Scientist: Let's start with the design itself, a nanobody against YtrA, a bacterial transcription repressor. Numbering simply runs along each chain as shown.
Target, YtrA: MWLDIDMRSPVPIYDQIKRGVREEIIKGKLKEGDTLPSIREMASQIRVNPNTVARAYRELEMEGTIMARQGLGYIVVSDGEKVRDSMFDTLSEELKEPILRLKKSGISLDKLLEVIENIWKYQS
Starting nanobody: QVQLQESGGGLVQAGGSLRLSCAASGNLSSLSVMGWYRQAPGKEREFVAGIKRSSTRYADSVKGRFTISRDNAKNTVYLQMNSLKPEDTAVYYCAALDYALGQLYWGQGTQVTVSS

Predicted complex (target, then binder):
């Protein structure tokens, strides 16, 4: 199987596909210029509706990760650094609200840093 | 919710120019990329151009002829289309990518017809 899809996850299938493609680029298993499986090939391999794959591919194309090339299918047009930078920008913005909620509840910065350190060091 | 409203389509002679506009409204806080797709009769919808902050991207078929730009004060994206060819004939759709929801929003489309 090209990607691991979890049908029980609260994360929608099309988003799992997007995340899987980005991870393969970050790991260097997909490089700029590489071709993704066709929508139908991907759908068959991971056993999901082709429309779900099509949605994921269009969203990856809109963000600049892949691009359709006539006669070639979808080609990677980003790299691990660009994907990682984009993820950091998005996720760091999403961190603001829960961090501010913890601050308002009275949790100290030291306590929060301890939680972050534990997650970073001991969970994968 | 995000609403996208296109304008500026029409009929034009080959070699001519058109400028498309797309006004965005609603909750825009999570939008990361705005851009344009097009769909010719009997073909799949295809990427044309996108803009993220000041960075722009173009499909190879339109590079050098089309220019995407954004007016942040008006939350409006423009597509300046120059040196139009009959193969540019399509319905042009505005699109916006919401990074928080991972969802594309679409406009209703505007027809561009380039006659030879």
């Amino acid at each position: 199987m090209w990607l691991d899809i979890d049908m029980r996850s609260p994360v929608p299938i099309y988003d799992q596909i997007k995340r899987g493609v980005r991870e393969e680029i970050i790991k260097g298993k997909l490089k700029e210029g590489d071709t993704l499986p066709s929508i139908r090939e991907m759908a068959s391999q991971i056993r999901v509706n082709p429309n779900t794959v099509a949605r994921a591919y269009r969203e990856l194309e809109m963000e600049g990760t892949i691009m359709a090339r006539q006669g070639l299918g979808y080609i990677v047009v980003s790299d691990g650094e660009k994907v990682r930078d984009s993820m950091f920008d998005t996720l760091s913005e999403e961190l603001k609200e829960p961090i501010l909620r913890l601050k308002k509840s009275g949790i100290s910065l030291d306590k929060l840093l301890e939680v972050i350190e534990n997650i970073w060091k001991y969970q994968s | 919710q995000v609403q996208l409203q296109e304008s500026g389509g029409g009929l034009v002679q080959a070699g001519g120019s058109l400028r498309l506009s797309c006004a965005a409204s609603g909750n825009l806080s999570s939008l990361s990329v705005m851009g344009w797709y097009r769909q010719a009769p009997g073909k799949e919808r295809e990427f044309v151009a996108g803009i993220k902050r000041s960075s722009t991207r173009y499909a190879d078929s339109v590079k050098g002829r089309f220019t995407i730009s954004r007016d942040n004060a008006k939350n409006t994206v423009y597509l300046q289309m120059n040196s139009l060819k009959p193969e540019d004939t399509a319905v042009y759709y505005c699109a916006a990518l919401d990074y928080a929801l991972g969802q594309l929003y679409w406009g209703q489309g505007t027809q561009v017809t380039v006659s030879s």
How does it sit?

Colleague: Target M62 is at the center. The binder's V33 (CDR1) and L97 and L104 (CDR3) pack on it, and L97 and L104 also touch E59. R57 (CDR2) H-bonds through its side chain to the backbone of E61 and M62. From the framework, Y37 bonds to E61 and the backbone of R58, F47 packs on E61, and D60 forms a salt bridge with target R69. Y99 (CDR3) packs on T90. Nobody has measured binding here: structures and outcomes alike come from a structure prediction model.

Scientist: The first mutant carries S54R in CDR2 and G102H in CDR3. What happens?

Colleague: Predicted affinity is about unchanged, so the start stays the running best. R54 finds no steady partner, as S54 had none. H102 packs on target Y14 and D15, and its backbone bonds to Y14 and R55, where G102 made only light contact. But L97 loses E63 and L104 loses E59, so gains and losses may cancel.

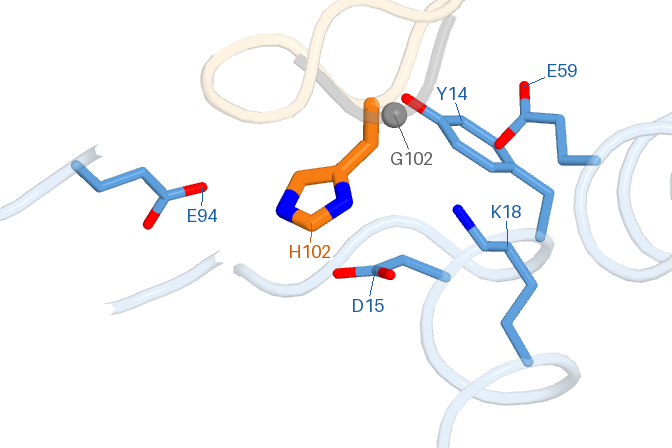
G102H in close-up, old side chain gray and new one orange, with target Y14, D15, K18, E59 and E94 in blue. Here and below, any dashes link polar atoms that lie close in one sampled model; the discussion ignores those that don't recur across predictions.

Scientist: Next, G35T in CDR1, K52R in CDR2, and A96S and Y99W in CDR3?

Colleague: Predicted affinity falls, and the start is kept. The model no longer settles on a pose, so there are no new contacts to read. Before, G35 and A96 lightly touched M62, K52 brushed S86, and Y99 packed on T90. W99 is bulkier than tyrosine and may crowd that spot, but four swaps moved together.

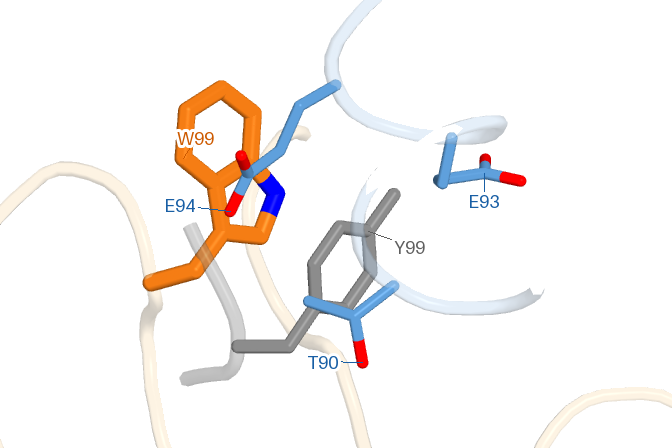
Y99W in close-up, with target T90, E93 and E94.

Scientist: And G35L, R57N, L97I and Q103R together?

Colleague: This mutant is predicted to be harmful, so it is dropped. Its placement is uncertain too. It alters R57's bonds to the target backbone, L97's packing on E59, M62 and E63, and Q103's light touch on R55 and E59. One suspect is G35L, which puts bulk where glycine left room beside M62.

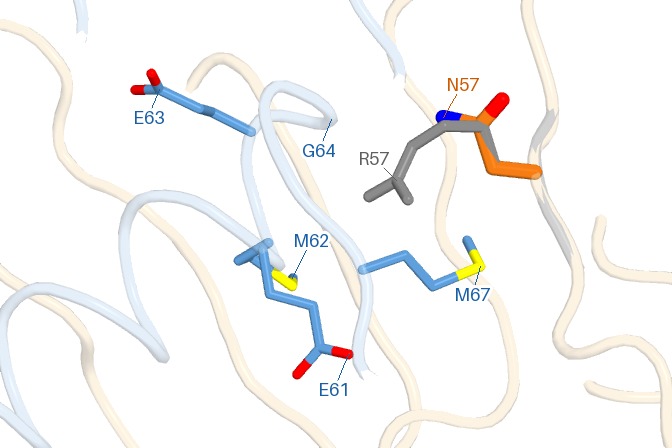
R57N laid onto the earlier design's pose, with target E61, M62, E63, G64 and M67.

Scientist: Now Y58W in CDR2, with L97T, L101Q and G102R in CDR3?

Colleague: Predicted affinity is lower, and the running best stands. Again the model can't place the binder with confidence. Y58 had only grazed M67, and L101 and G102 lay lightly near Y14. L97 was the real packer, and threonine is smaller and more polar, probably a poorer match for M62.

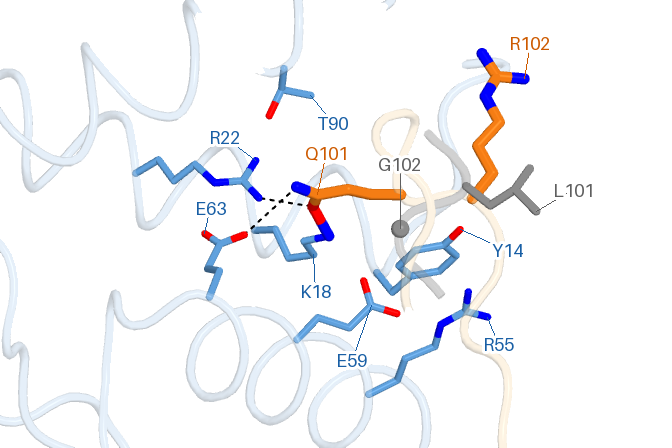
L101Q and G102R in close-up, with target Y14, K18, R22, R55, E59, E63 and T90.

Scientist: What about Y58L, L97I, G102S and L104V?

Colleague: Predicted affinity falls here as well, and nothing is carried forward. No reliable pose comes back. L104 had packed on R58, E59 and M62, and the shorter valine may fill that space less well. The set can't show which swap matters most.

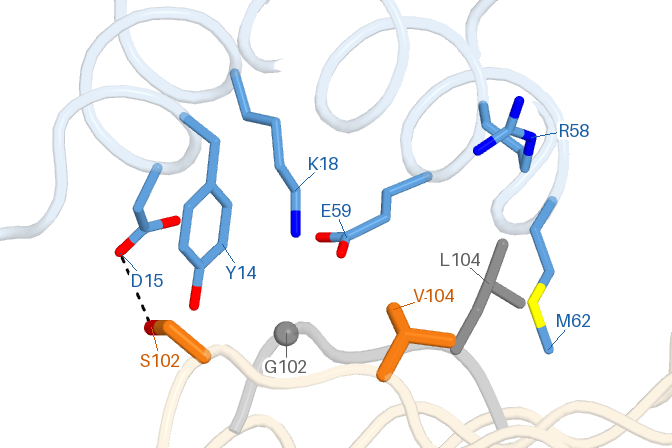
G102S and L104V in close-up, with target Y14, D15, K18, R58, E59 and M62.

Scientist: A smaller set: S55Y in CDR2 and L97I in CDR3?

Colleague: The pair is predicted to be harmful, and the start remains the running best. S55 had no steady partner, and isoleucine is as greasy as the leucine it replaces. With no trustworthy pose, the contacts don't explain the drop.

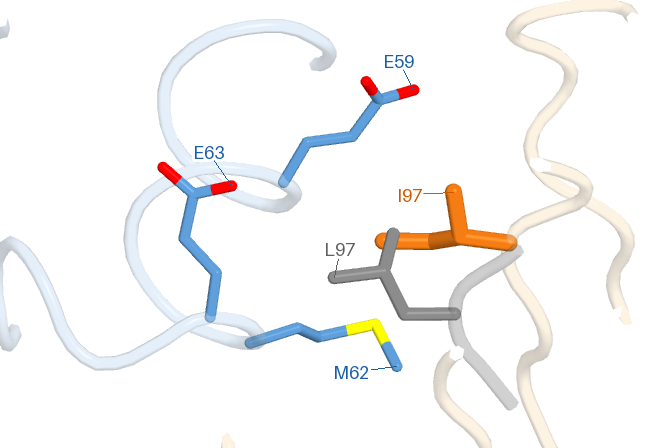
L97I in close-up, with target E59, M62 and E63.

Scientist: Then V33Y and G35D in CDR1, with L97F and Y99R in CDR3?

Colleague: Predicted affinity is lower, so this one is set aside. The pose is lost. V33 and L97 had both packed on M62, with G35 close by. G35D brings a negative charge to that greasy patch, a likely burden, though not one these data isolate.

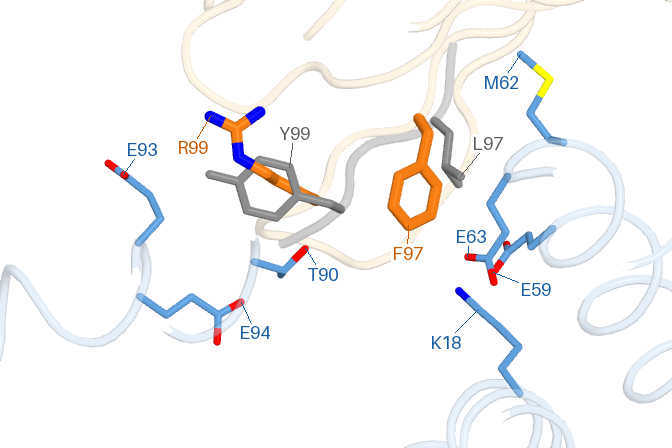
Y99R and L97F laid onto the earlier design's pose, with target K18, E59, M62, E63, T90, E93 and E94.

Scientist: V33Y again, this time with R57P?

Colleague: Predicted affinity falls, and the start is kept. The model gives no dependable placement. R57's side chain had held the backbone of E61 and M62. Proline's side chain can't H-bond, which may be part of the cost, with V33Y a second suspect.

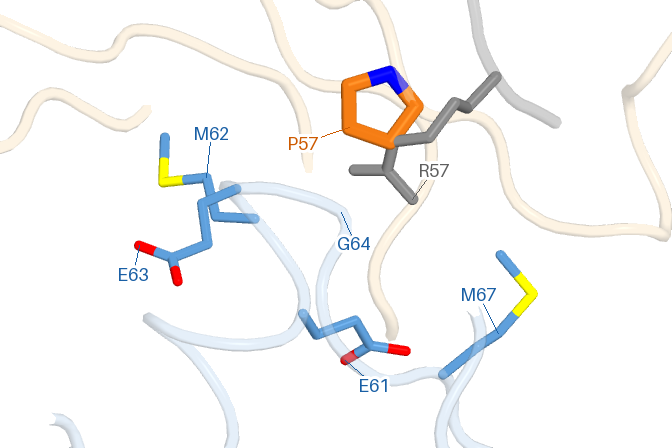
R57P in close-up, with target E61, M62, E63, G64 and M67.

Scientist: Now K52Q, S55Y and R57N in CDR2, plus L97I in CDR3?

Colleague: Predicted affinity rises by a large margin, and all four swaps go into the running best. K52 had only brushed S86, while Q52 bonds to S86 and to the backbone of E63. N57 keeps the bond to E61's backbone and the packing on G64, but gives up M62. I97 holds E59 and M62 and loses E63, and Y55 lightly touches E63 and G64. Y37 and F47 now reach M62, Y99 bonds to E63, and L104 lets go of its partners. S55Y with L97I alone was predicted to hurt, so the gain depends on adding K52Q and R57N, perhaps because both side chains are polar and suit exposed backbone.

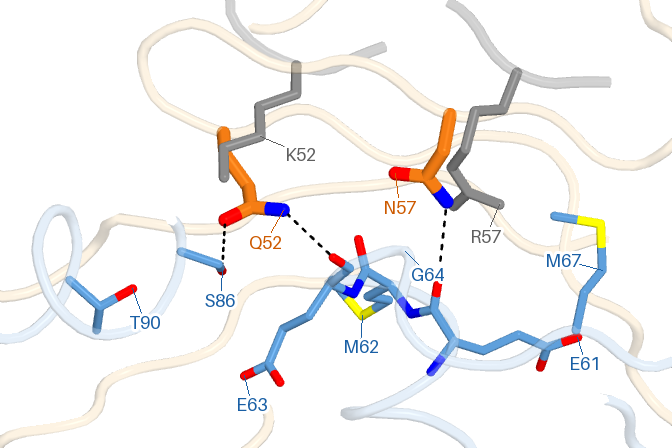
R57N and K52Q in close-up, with target E61, M62, E63, G64, M67, S86 and T90.

Scientist: On that background, Y99S and G102H in CDR3?

Colleague: The pair is predicted to be helpful, and it becomes the running best. S99 gives up Y99's bond to E63 and its packing, staying lightly near T90 and E94. H102 packs on P12 and Y14, bonds to Y14, and keeps the backbone bond to R55 that G102 made. Elsewhere S32 reaches T90, while R53 and S54 reach D89. The smaller serine may let the binder settle closer, but the two swaps aren't separated.

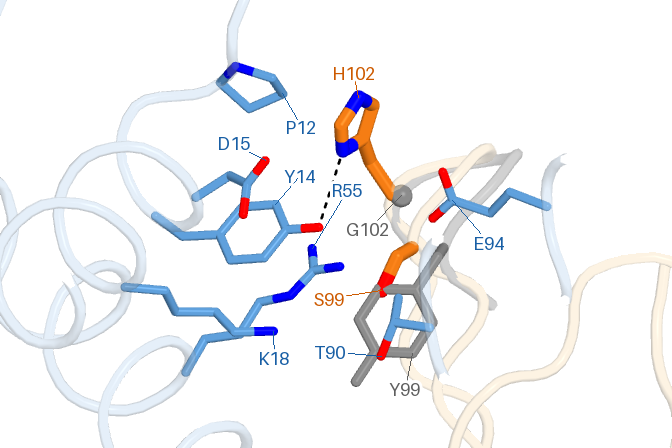
G102H and Y99S in close-up, with target P12, Y14, D15, K18, R55, T90 and E94.

Scientist: V33D, Q52N, N57G and S99V?

Colleague: Predicted affinity falls steeply, and the running best holds. The confident pose is gone, and with it V33's packing on M62 and E63 and the bonds from Q52 and N57. V33D probably hurts, setting a negative charge against greasy M62 and acidic E63, but it has company.

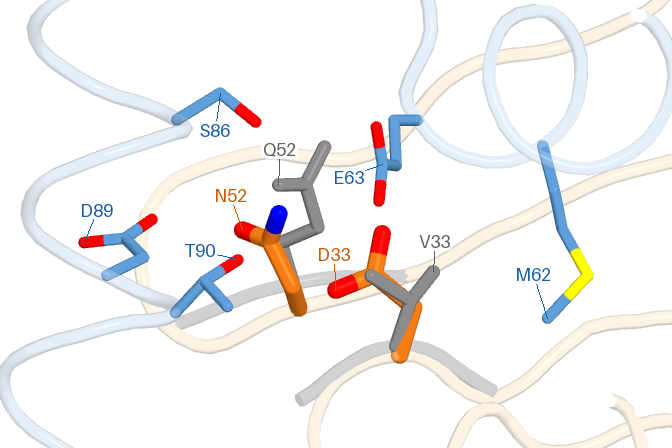
V33D and Q52N laid onto the earlier design's pose, with target M62, E63, S86, D89 and T90.

Scientist: G35L in CDR1, by itself?

Colleague: It is predicted to be very harmful, and this time one swap carries the blame. G35 sits lightly against M62, and with leucine there the model loses the pose. The likely reason is size: there seems to be no room for a bulky side chain.

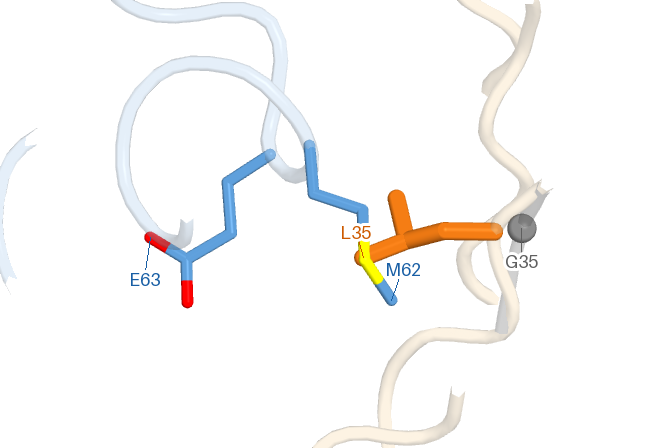
G35L laid onto the earlier design's pose, with target M62 and E63.

Scientist: V33R, N57K, S99Q and H102F?

Colleague: Predicted affinity is far lower, so none is kept. No firm pose remains to compare with H102's contacts to P12, Y14 and R55, or N57's to E61 and G64. Phenylalanine keeps a ring at 102 but can't make histidine's side-chain H-bond to Y14, a plausible share of the loss.

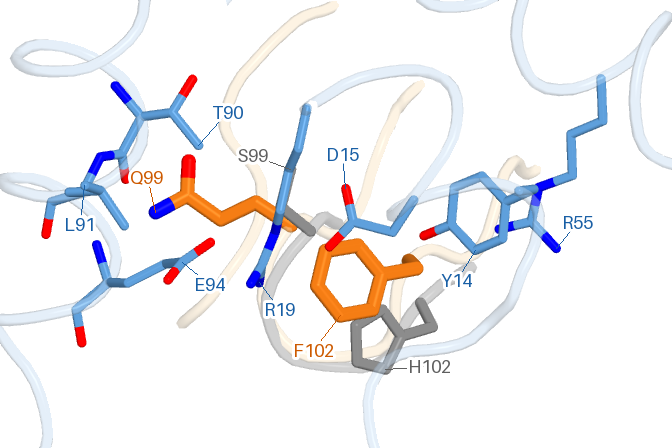
H102F and S99Q laid onto the earlier design's pose, with target Y14, D15, R19, R55, T90, L91 and E94.

Scientist: S30E, S32Y and G35S in CDR1, with S99T in CDR3?

Colleague: Predicted affinity drops sharply, and the running best is unchanged. Here the pose can be read. E30 lies near target E93, and like charges repel, which may contribute. Y32 loses T90, and T99 still makes only light contact. S35 and L104 do pack on M62, but Y37 loses its bond to R58's backbone, and Q52 its bond to E63's backbone.

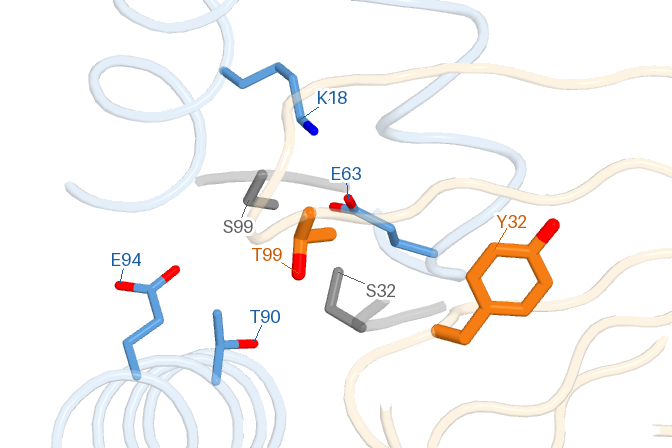
S99T and S32Y in close-up, with target K18, E63, T90 and E94.

Scientist: S32Y again, now with N57H?

Colleague: Predicted affinity is lower, despite some richer contacts. Y32 packs on E63, S86 and T90 and bonds to S86. H57 bonds to the backbone of M62 and G64, but no longer to E61's. A100 in CDR3 also loses its backbone bond to E94. The two larger side chains may disturb the fit, and both are dropped.

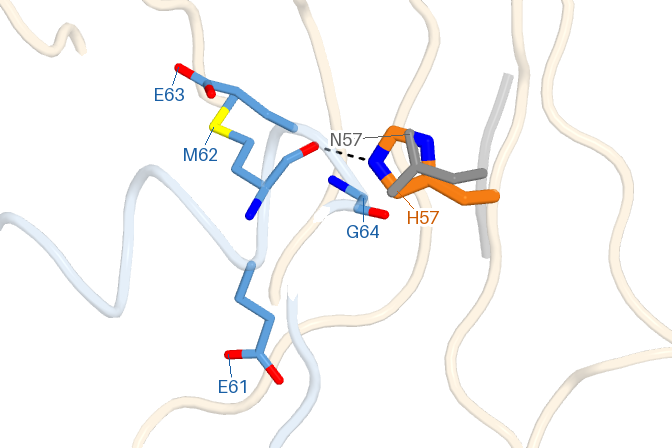
N57H in close-up, with target E61, M62, E63 and G64.

Scientist: S54R in CDR2, alone?

Colleague: Predicted affinity rises, and R54 joins the running best. S54 had H-bonded to D89. R54 packs on D85 and D89 and forms salt bridges with both, as a positive charge should between two acids. S99 also gains a bond to E94, and H102 packs on D15. In the first mutant, on the original background, R54 had found no such partners.

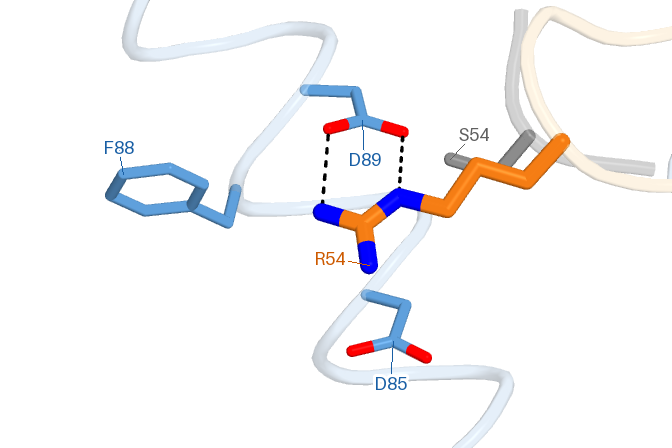
S54R in close-up, with target D85, F88 and D89.

Scientist: V33T with R53G?

Colleague: The pair is predicted to be harmful, and the running best stays. T33 still packs on M62 and adds E63, but G53 has no side chain to rest on D89. R54 loses its salt bridge with D89, and Q52 its bond to E63's backbone. Losing R53's positive charge near the acids may explain part of it.

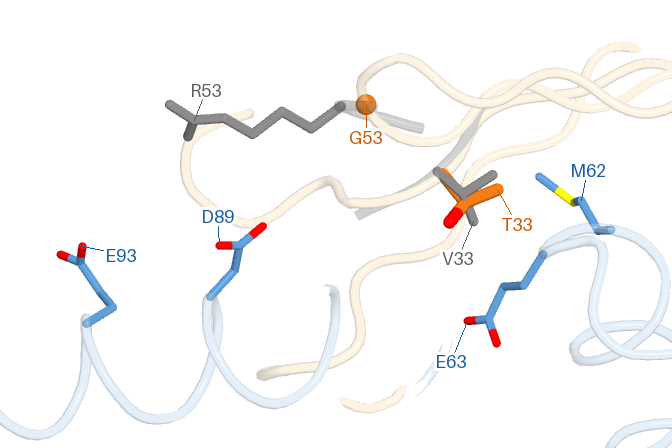
V33T and R53G in close-up, with target M62, E63, D89 and E93.

Scientist: And V33I, R53E, A100Y and L104I?

Colleague: Predicted affinity falls by a wide margin, and all four are rejected. I33 packs on M62 and E63, and E53 still lies against D89, but now acid faces acid, a probable penalty. Y100 keeps its packing on E94 without A100's backbone bond, I104 touches only R55 and E59 lightly, and S99 loses its bond to E94.

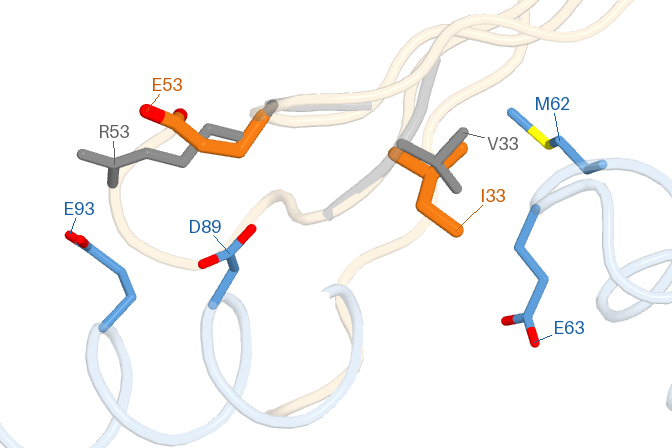
V33I and R53E in close-up, with target M62, E63, D89 and E93.

Scientist: So which design comes out on top?

Colleague: The one that took up S54R. It carries K52Q, S54R, S55Y, R57N, L97I, Y99S and G102H, and its predicted affinity is far higher than the start's.
Final design: QVQLQESGGGLVQAGGSLRLSCAASGNLSSLSVMGWYRQAPGKEREFVAGIQRRYTNYADSVKGRFTISRDNAKNTVYLQMNSLKPEDTAVYYCAAIDSALHQLYWGQGTQVTVSS

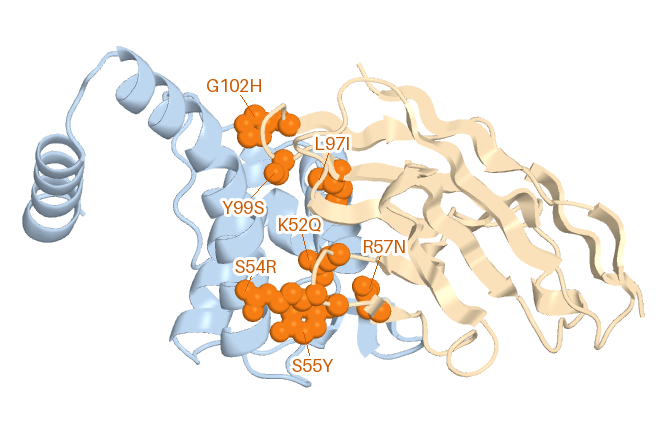
The whole final complex, target pale blue and binder pale orange, with the side chains that differ from the start as orange spheres.

Scientist: What does this target want from a binder?

Colleague: The predictions favor a greasy center on M62: V33, I97, and the framework aromatics Y37 and F47. Position 35 should stay glycine. Leucine alone was predicted to be very harmful there, and every other replacement sat in a losing set. Charge at 33 is best avoided, though it was never tested alone.

Around that center, polar side chains suit the exposed backbone: Q52 at E63, N57 at E61. The acidic helix with D85 and D89 favors positive charge. S54R is the clearest case, and R53 seems worth keeping, since glycine and glutamate both came in losing sets. In the final model Y55 also reaches K82 and D85, and D60 keeps its salt bridge with R69.

In CDR3, small, polar S99 beside E94 and H102 against P12, Y14 and D15 look favorable, though they arrived together. Bulk at 99 and acids facing the target's acids are the things to avoid. And background matters: S54R and L97I each sat in mutants that gained nothing before appearing in ones that did.